Student: The target is a bacterial DUF302 domain-containing protein: MAKMLINVESTKDFEQVVQAVQEKSKENGFGVMSVHEVHKILESKGMPISYKCTIVEICQPKAASQVLSKKPEVSTAMPCRISVYEQDGKVVLSTIAPTELLKLYQADEFKELAEEVENTIKKIMEEAAK

The starting design is a 73-residue minibinder: GTEELMAKLEDIKQNNIPAQEVAKVYLELQARFQELVDRVDQDEDTVDTKRQILALNNAKRDIALIFKARDAQ

Backbone model:
């Protein structure tokens, strides 16, 4: 059964996981494009939440170039986003599976590339969680 | 539902909606996003449900970028 989200749990400190996601992304050929500290943003706008949540946006430039050269509409699903949040005493890393995203764009010609990207993102998340 | 939330997002993009109200819409988007993900995980999905999940995730990103742009002046 294919799940929409890929989830990894960690017992490490929230800030350590966020840092590790960025480091492991770079080690695996992904650029870190943005970091959104959602819990701080919401608090500053008067709508606090009860847990820490940060979204790390990453991009693999070679894969992005290959896909966007043929199907520019896929840009509406980019960049890849790894959410890191606290839940039940643990830290969760979560992302929408790239292979599920590409199915929505009828981009089957990029299926193998999406699988490679997805496997690398799983590796990033697992290494960051250790 | 999702259609109403997308209309709120469009209003936010077209008008100068107060930051607190924008943040409230973010939280509504997140709640709906999680609801639809749960449906997919329970095999209560359609292709339309997955398209809504993508749209909701993009809407959340759009709001984060709007806040970043407003804060940067």
């Amino acid at each position: 059964m294919a799940k929409m989200l890929i989830n990894v749990e960690s017992t490490k400190d929230f800030e350590q996981v966020v840092q590790a996601v960025q480091e492991k992304s770079k080690e695996n050929g992904f650029g870190v494009m943005s970091v959104h500290e959602v819990h701080k943003i919401l608090e500053s706008k008067g709508m606090p939440i009860s847990y820490k949540c940060t979204i790390v946006e990453i991009c693999q430039p070679k894969a992005a170039s290959q896909v966007l050269s043929k199907k520019p509409e896929v840009s509406t699903a980019m960049p890849c986003r790894i959410s890191v949040y606290e839940q039940d005493g643990k830290v969760v890393l979560s992302t929408i599976a790239p292979t599920e995203l590409l199915k929505l764009y009828q981009a089957d010609e990029f299926k193998e590339l999406a699988e490679e990207v997805e496997n690398t993102i799983k590796k990033i998340m697992e290494e960051a969680a250790k | 539902g999702t259609e109403e939330l997308m209309a709120k997002l469009e209003d936010i993009k077209q008008n100068n909606i107060p930051a607190q109200e924008v943040a409230k819409v973010y939280l509504e988007l997140q709640a709906r996003f999680q609801e639809l993900v749960d449906r997919v995980d329970q095999d209560e999905d359609t292709v339309d449900t997955k398209r809504q999940i993508l749209a909701l995730n993009n809407a959340k990103r759009d709001i984060a970028l709007i806040f970043k742009a407003r804060d940067a002046q």

Where do they meet?

Tutor: Binder helix 2 lies against target V38, L42, K45 and the loop residue M47, and reaches L5 on a strand. Helix 3 runs from target M4, E100 and L104, past R81 and E57, to H36 and K45. All structures and effects here come from comparing computed models of the interface, not from measurement.

Student: Would Q20K hurt the binder's grip on the target?

Tutor: No, it is predicted to improve it greatly, and this variant becomes the parent, the design that further mutations build on. Q20, in helix 2, touches target M47 and hydrogen-bonds to the backbone of G46. Lysine keeps only the M47 contact, so the contacts don't explain the gain.

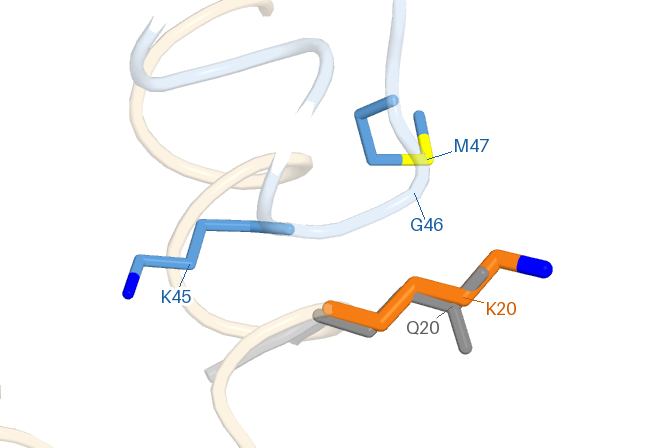
Q20K beside target K45, G46 and M47, with the old side chain gray, the new one orange and target residues blue. Dashes in these pictures mark polar contacts in a single prediction; the text goes by what most predictions agree on, which may be fewer bonds.

Student: What is the verdict on V37L, D43G and L54V: tighter, looser or the same?

Tutor: Tighter, by prediction, and all three carry forward. In helix 2, L37 meets target L5 as valine did. Loop residue 43 lets go of target M1, and in helix 3, V54 touches target L101 in place of A77, L104 and Y105. Binder F33 also loses target I96. The hydrophobic side chains may fit better overall, but no single mutation can take the credit.

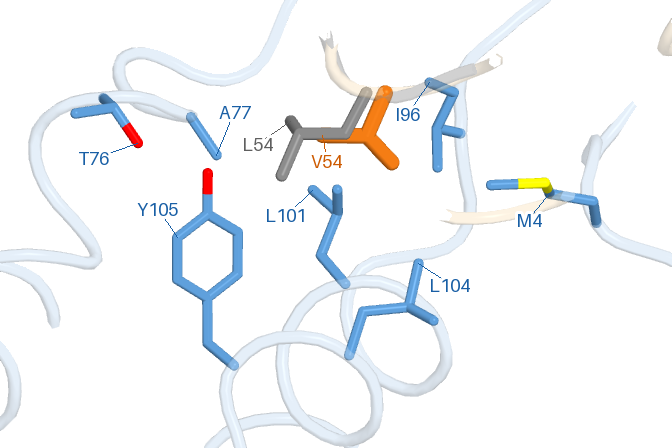
L54V among target A77, L101, L104 and Y105.

Student: Do K24R and L37F cost us anything in binding?

Tutor: Yes, a great deal of predicted binding is lost, so the parent stays. These helix 2 positions rest against target M47 and L5 respectively, but the variant cannot be placed reliably, so its contacts are unknown. Either larger side chain might crowd the interface.

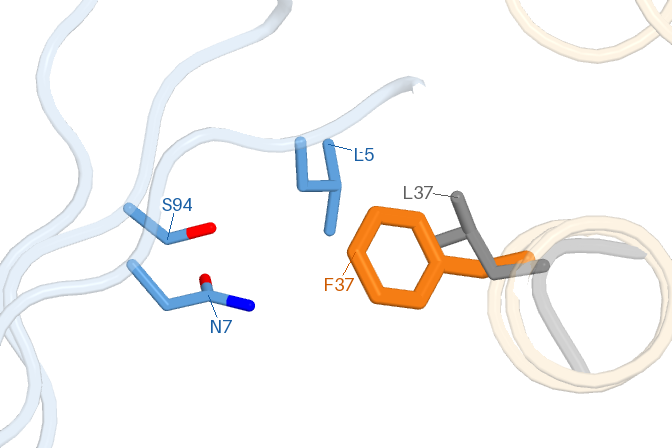
L37F near target L5, N7 and S94, with the variant laid onto the parent's pose.

Student: Would A23I, R61K and F67R likely compromise the binder's hold?

Tutor: Yes, severely in the prediction, and none is kept. In the parent, A23 on helix 2 touches target M47. On helix 3, R61 forms a salt bridge with target E57, and F67 lies against target I41 and K45. The variant has no trustworthy pose. Isoleucine may be too bulky, lysine may bridge less well, or arginine may repel K45.

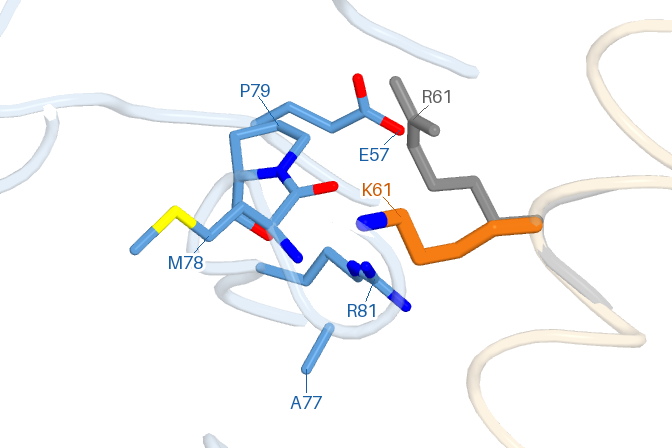
R61K near target E57, P79 and R81, superimposed on the parent's pose.

Student: Would K50Y, N58Q and D71Q hurt the grip?

Tutor: Yes, they are expected to weaken it sharply, so the parent stands. All three alter polar contacts on helix 3: K50 pairs with target E100, D71 pairs with target K45, and N58 hydrogen-bonds to target R81 and the T76 backbone. The variant's placement is uncertain, but neutral side chains cannot keep those salt bridges, and glutamine may be too long for the hydrogen bonds.

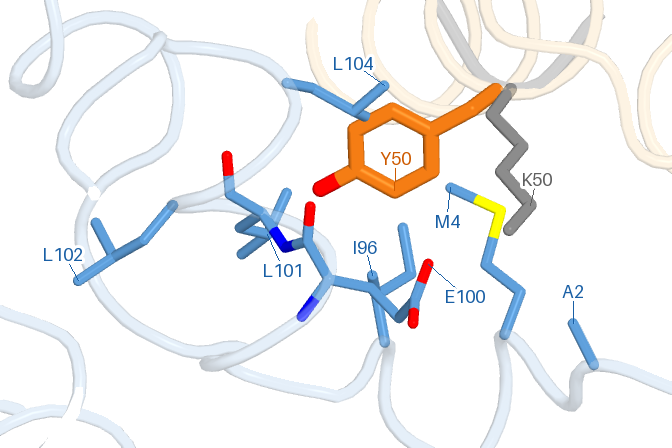
K50Y near target M4, E100 and L104, overlaid on the parent's pose.

Student: Tighter, looser or the same with A19D and A64L?

Tutor: Tighter in the model, making this the new parent. D19, in helix 2, adds a salt bridge to target K45, which alanine only touched. L64, in helix 3, keeps target H36 and extends to V38, plausibly filling space that alanine left open. This round alone cannot separate the two.

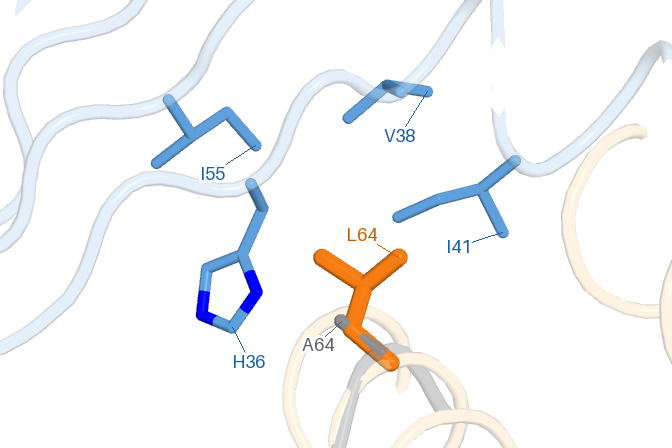
A64L beside target H36, V38 and I41.

Student: Does R51M cost any binding?

Tutor: No cost; predicted binding holds, and the parent keeps arginine. R51, in helix 3, only grazes target L104 and Q106. Methionine settles against L104, but that contact appears to add little.

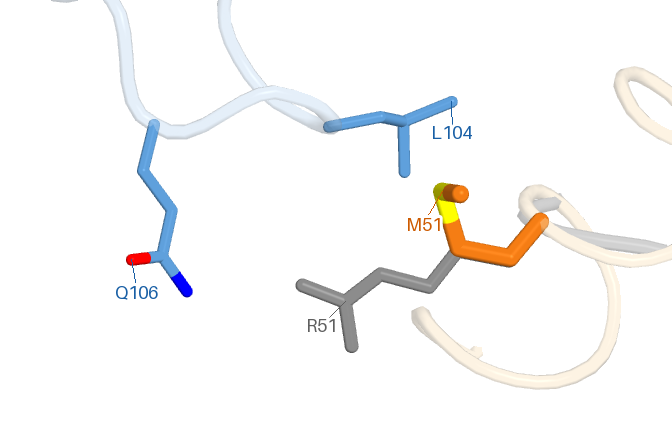
R51M near target L104 and Q106.

Student: Is N57D likely to compromise the hold?

Tutor: Unlikely; the modelled hold stays about the same, and N57 remains. Both side chains touch target I96 from helix 3, and aspartate adds a salt bridge to target R81. The cost of taking a charged group out of water may cancel that attraction.

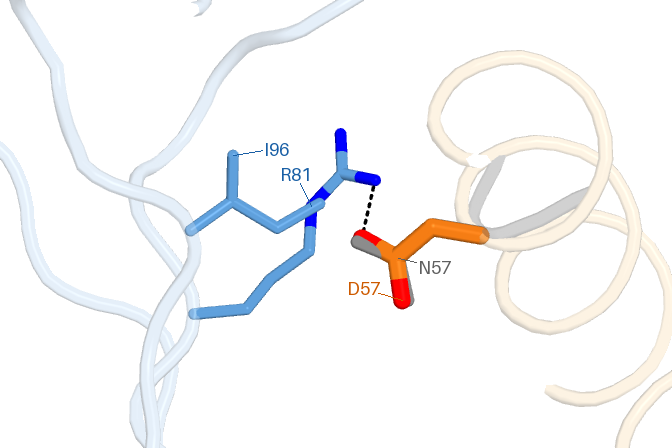
N57D beside target R81 and I96.

Student: Would D19W hurt the grip?

Tutor: Yes, it is predicted to weaken binding, and it is dropped. Tryptophan still touches target K45 but cannot form the salt bridge. The lost charge or the added bulk could be responsible.

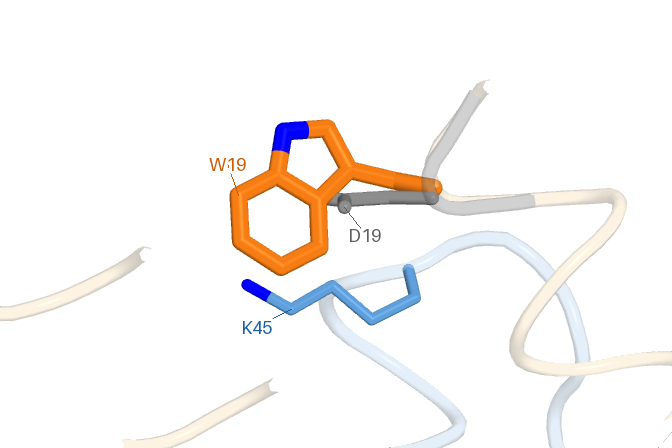
D19W next to target K45.

Student: What is your verdict on D19Y, L37E and N57H?

Tutor: Much looser, as computed, so the parent is unchanged. Y19 loses the salt bridge to target K45, and E37 puts a carboxylate against hydrophobic target L5. H57 keeps target I96 and gains contact with R81, including a backbone hydrogen bond. Binder K50 and V54 also pick up target A2 and L104 respectively. The charge beside L5 is a plausible culprit, though it is not tested alone.

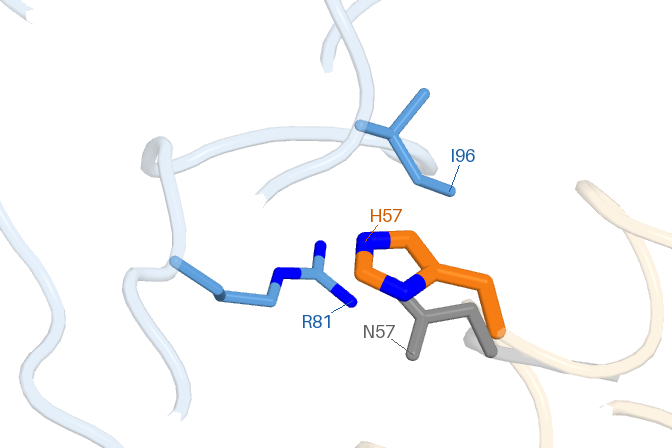
N57H beside target R81 and I96.

Student: Do K20L, R61L and K68Y cost us binding?

Tutor: Yes, predicted binding falls, and they are set aside. L20 touches target G46 as well as M47. L61 lies against target H36 and R81, giving up P79 and the E57 salt bridge. Position 68, in helix 3, goes from brushing target S34 to touching I41 and hydrogen-bonding to H36. Meanwhile binder L64 shifts from target V38 to I41, and binder L27 loses target L42. The new contacts apparently fail to repay those losses.

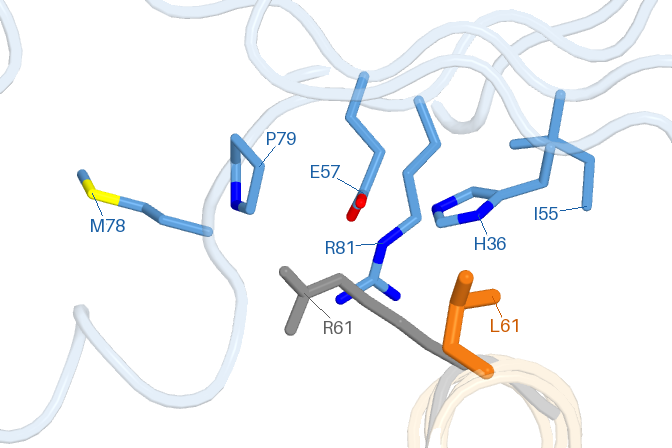
R61L among target H36, E57, P79 and R81.

Student: Would K20W, D45F and N58W likely compromise the hold?

Tutor: Yes, a weaker hold is predicted, and the parent stays. W20 only skims target K45 and M47, binder loop residue 45 leaves target M1, and binder L27 again loses target L42. W58 covers target T76, A77, M78 and R81 but forfeits asparagine's hydrogen bonds. Those bonds may matter more than coverage, even though binder N57 now bonds to R81 and binder V54 reaches target L104. Any of the three mutations could contribute.

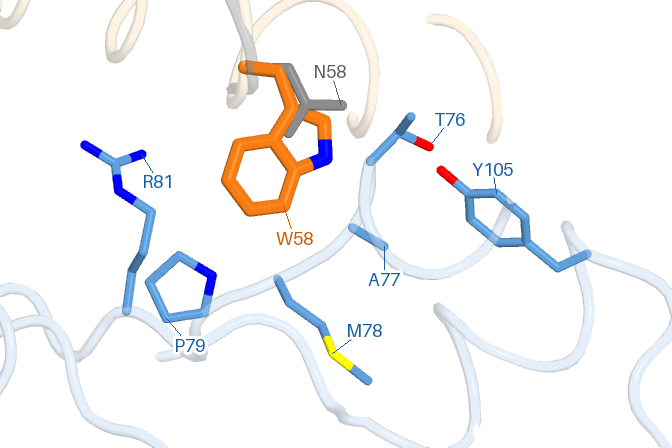
N58W against target T76, A77, M78 and R81.

Student: Would K20Q, E28Q and I53V hurt the grip?

Tutor: No, predicted binding holds steady, and the parent is retained. Q20 regains its hydrogen bond to the target G46 backbone. Position 28, in helix 2, has no lasting contact either way. V53, in helix 3, keeps target M4, which binder V40 now touches too. Given the large effect of Q20K earlier, either the accompanying mutations compensate or lysine matters less in this parent.

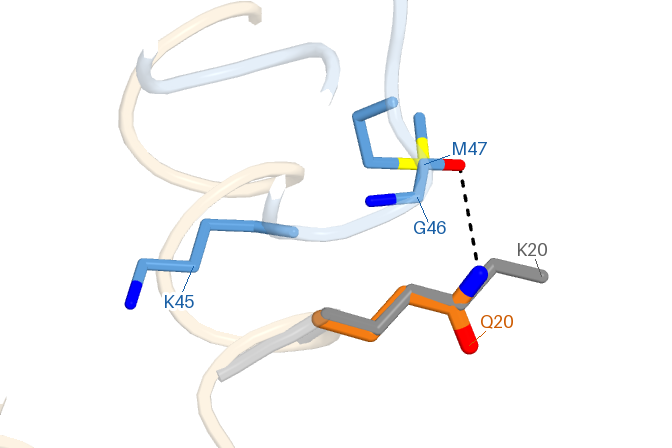
K20Q beside target K45, G46 and M47.

Student: Is R51K tighter, looser or the same?

Tutor: About the same in the model, so R51 stays. Lysine makes only glancing contact with target L104, much as arginine does with L104 and Q106. Together with R51M, this suggests a tolerant position at the rim.

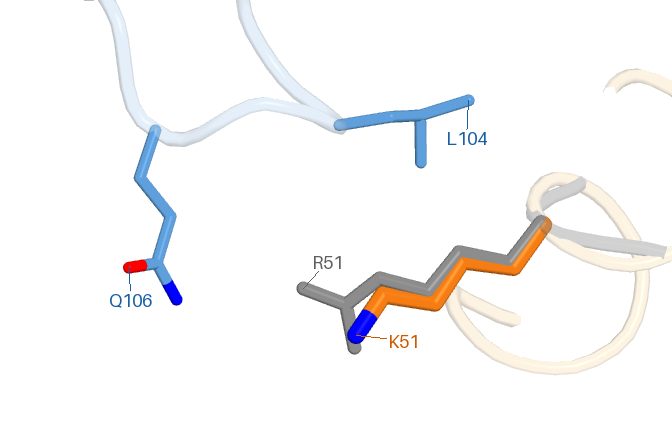
R51K near target L104 and Q106.

Student: Does D19A cost anything?

Tutor: No, computed binding holds, though the parent keeps D19. Alanine touches target K45 without a salt bridge, so that bridge looks dispensable. This points to A64L as the source of the earlier joint gain, and to bulk as the trouble with D19W.

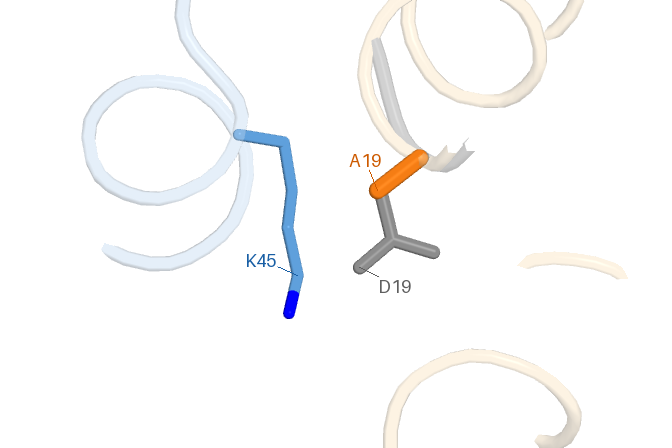
D19A next to target K45.

Student: Are D19W, K20N and F67Q likely to compromise the hold?

Tutor: Yes, the predicted hold is far weaker, and none carries forward. W19 loses the bridge to target K45, and N20 scarcely reaches target M47. Q67 still meets target I41 and K45, but with a polar amide in place of an aromatic ring. The drop exceeds that of D19W alone, so K20N, F67Q or both probably add harm.

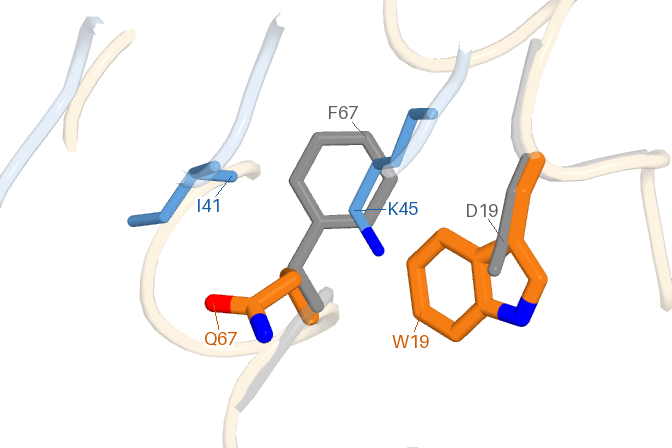
F67Q and D19W beside target I41 and K45.

Student: Which design comes out best overall?

Tutor: The parent carrying A19D, Q20K, V37L, D43G, L54V and A64L. It has a confidently modelled interface and is predicted to bind far better than the start. Its sequence is: GTEELMAKLEDIKQNNIPDKEVAKVYLELQARFQELLDRVDQGEDTVDTKRQIVALNNAKRDILLIFKARDAQ

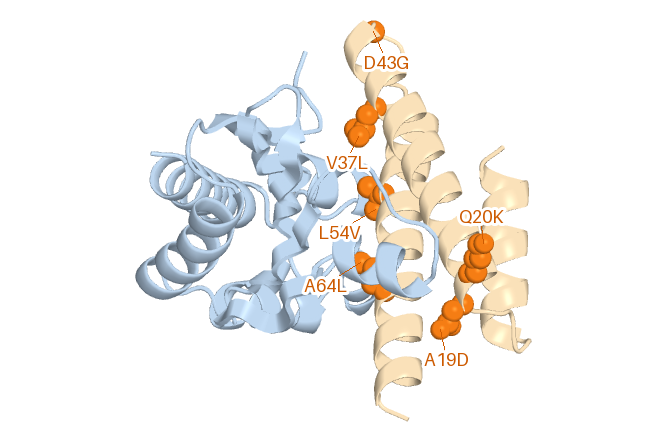
The whole final complex, with the target pale blue, the binder pale orange and side chains that differ from the start as orange spheres.

Student: So what does this target want from a binder?

Tutor: The predictions favor well-sized hydrophobic side chains around a polar center. Binder L64, against target H36 and V38, has the clearest hydrophobic case. L37 against target L5 and V54 against target L101 are favored as part of a group with G43. Lysine at binder 20, beside target M47, helps greatly in the starting design, though perhaps less in later ones.

They also favor keeping binder N58 for its hydrogen bonds to target T76 and R81, binder R61, K50 and D71 for their salt bridges to target E57, E100 and K45, and binder F67 against target I41. That evidence is less direct, because each was changed only alongside other mutations.

Binder 19 does best with a small residue, alanine or aspartate, while 51 accepts arginine, lysine or methionine, and 57 accepts asparagine or aspartate. The predictions argue against tryptophan at 19 and, more tentatively, a charge or aromatic ring at 37, larger residues at 58 and polar ones at 67. An extra contact or salt bridge does not by itself bring tighter predicted binding.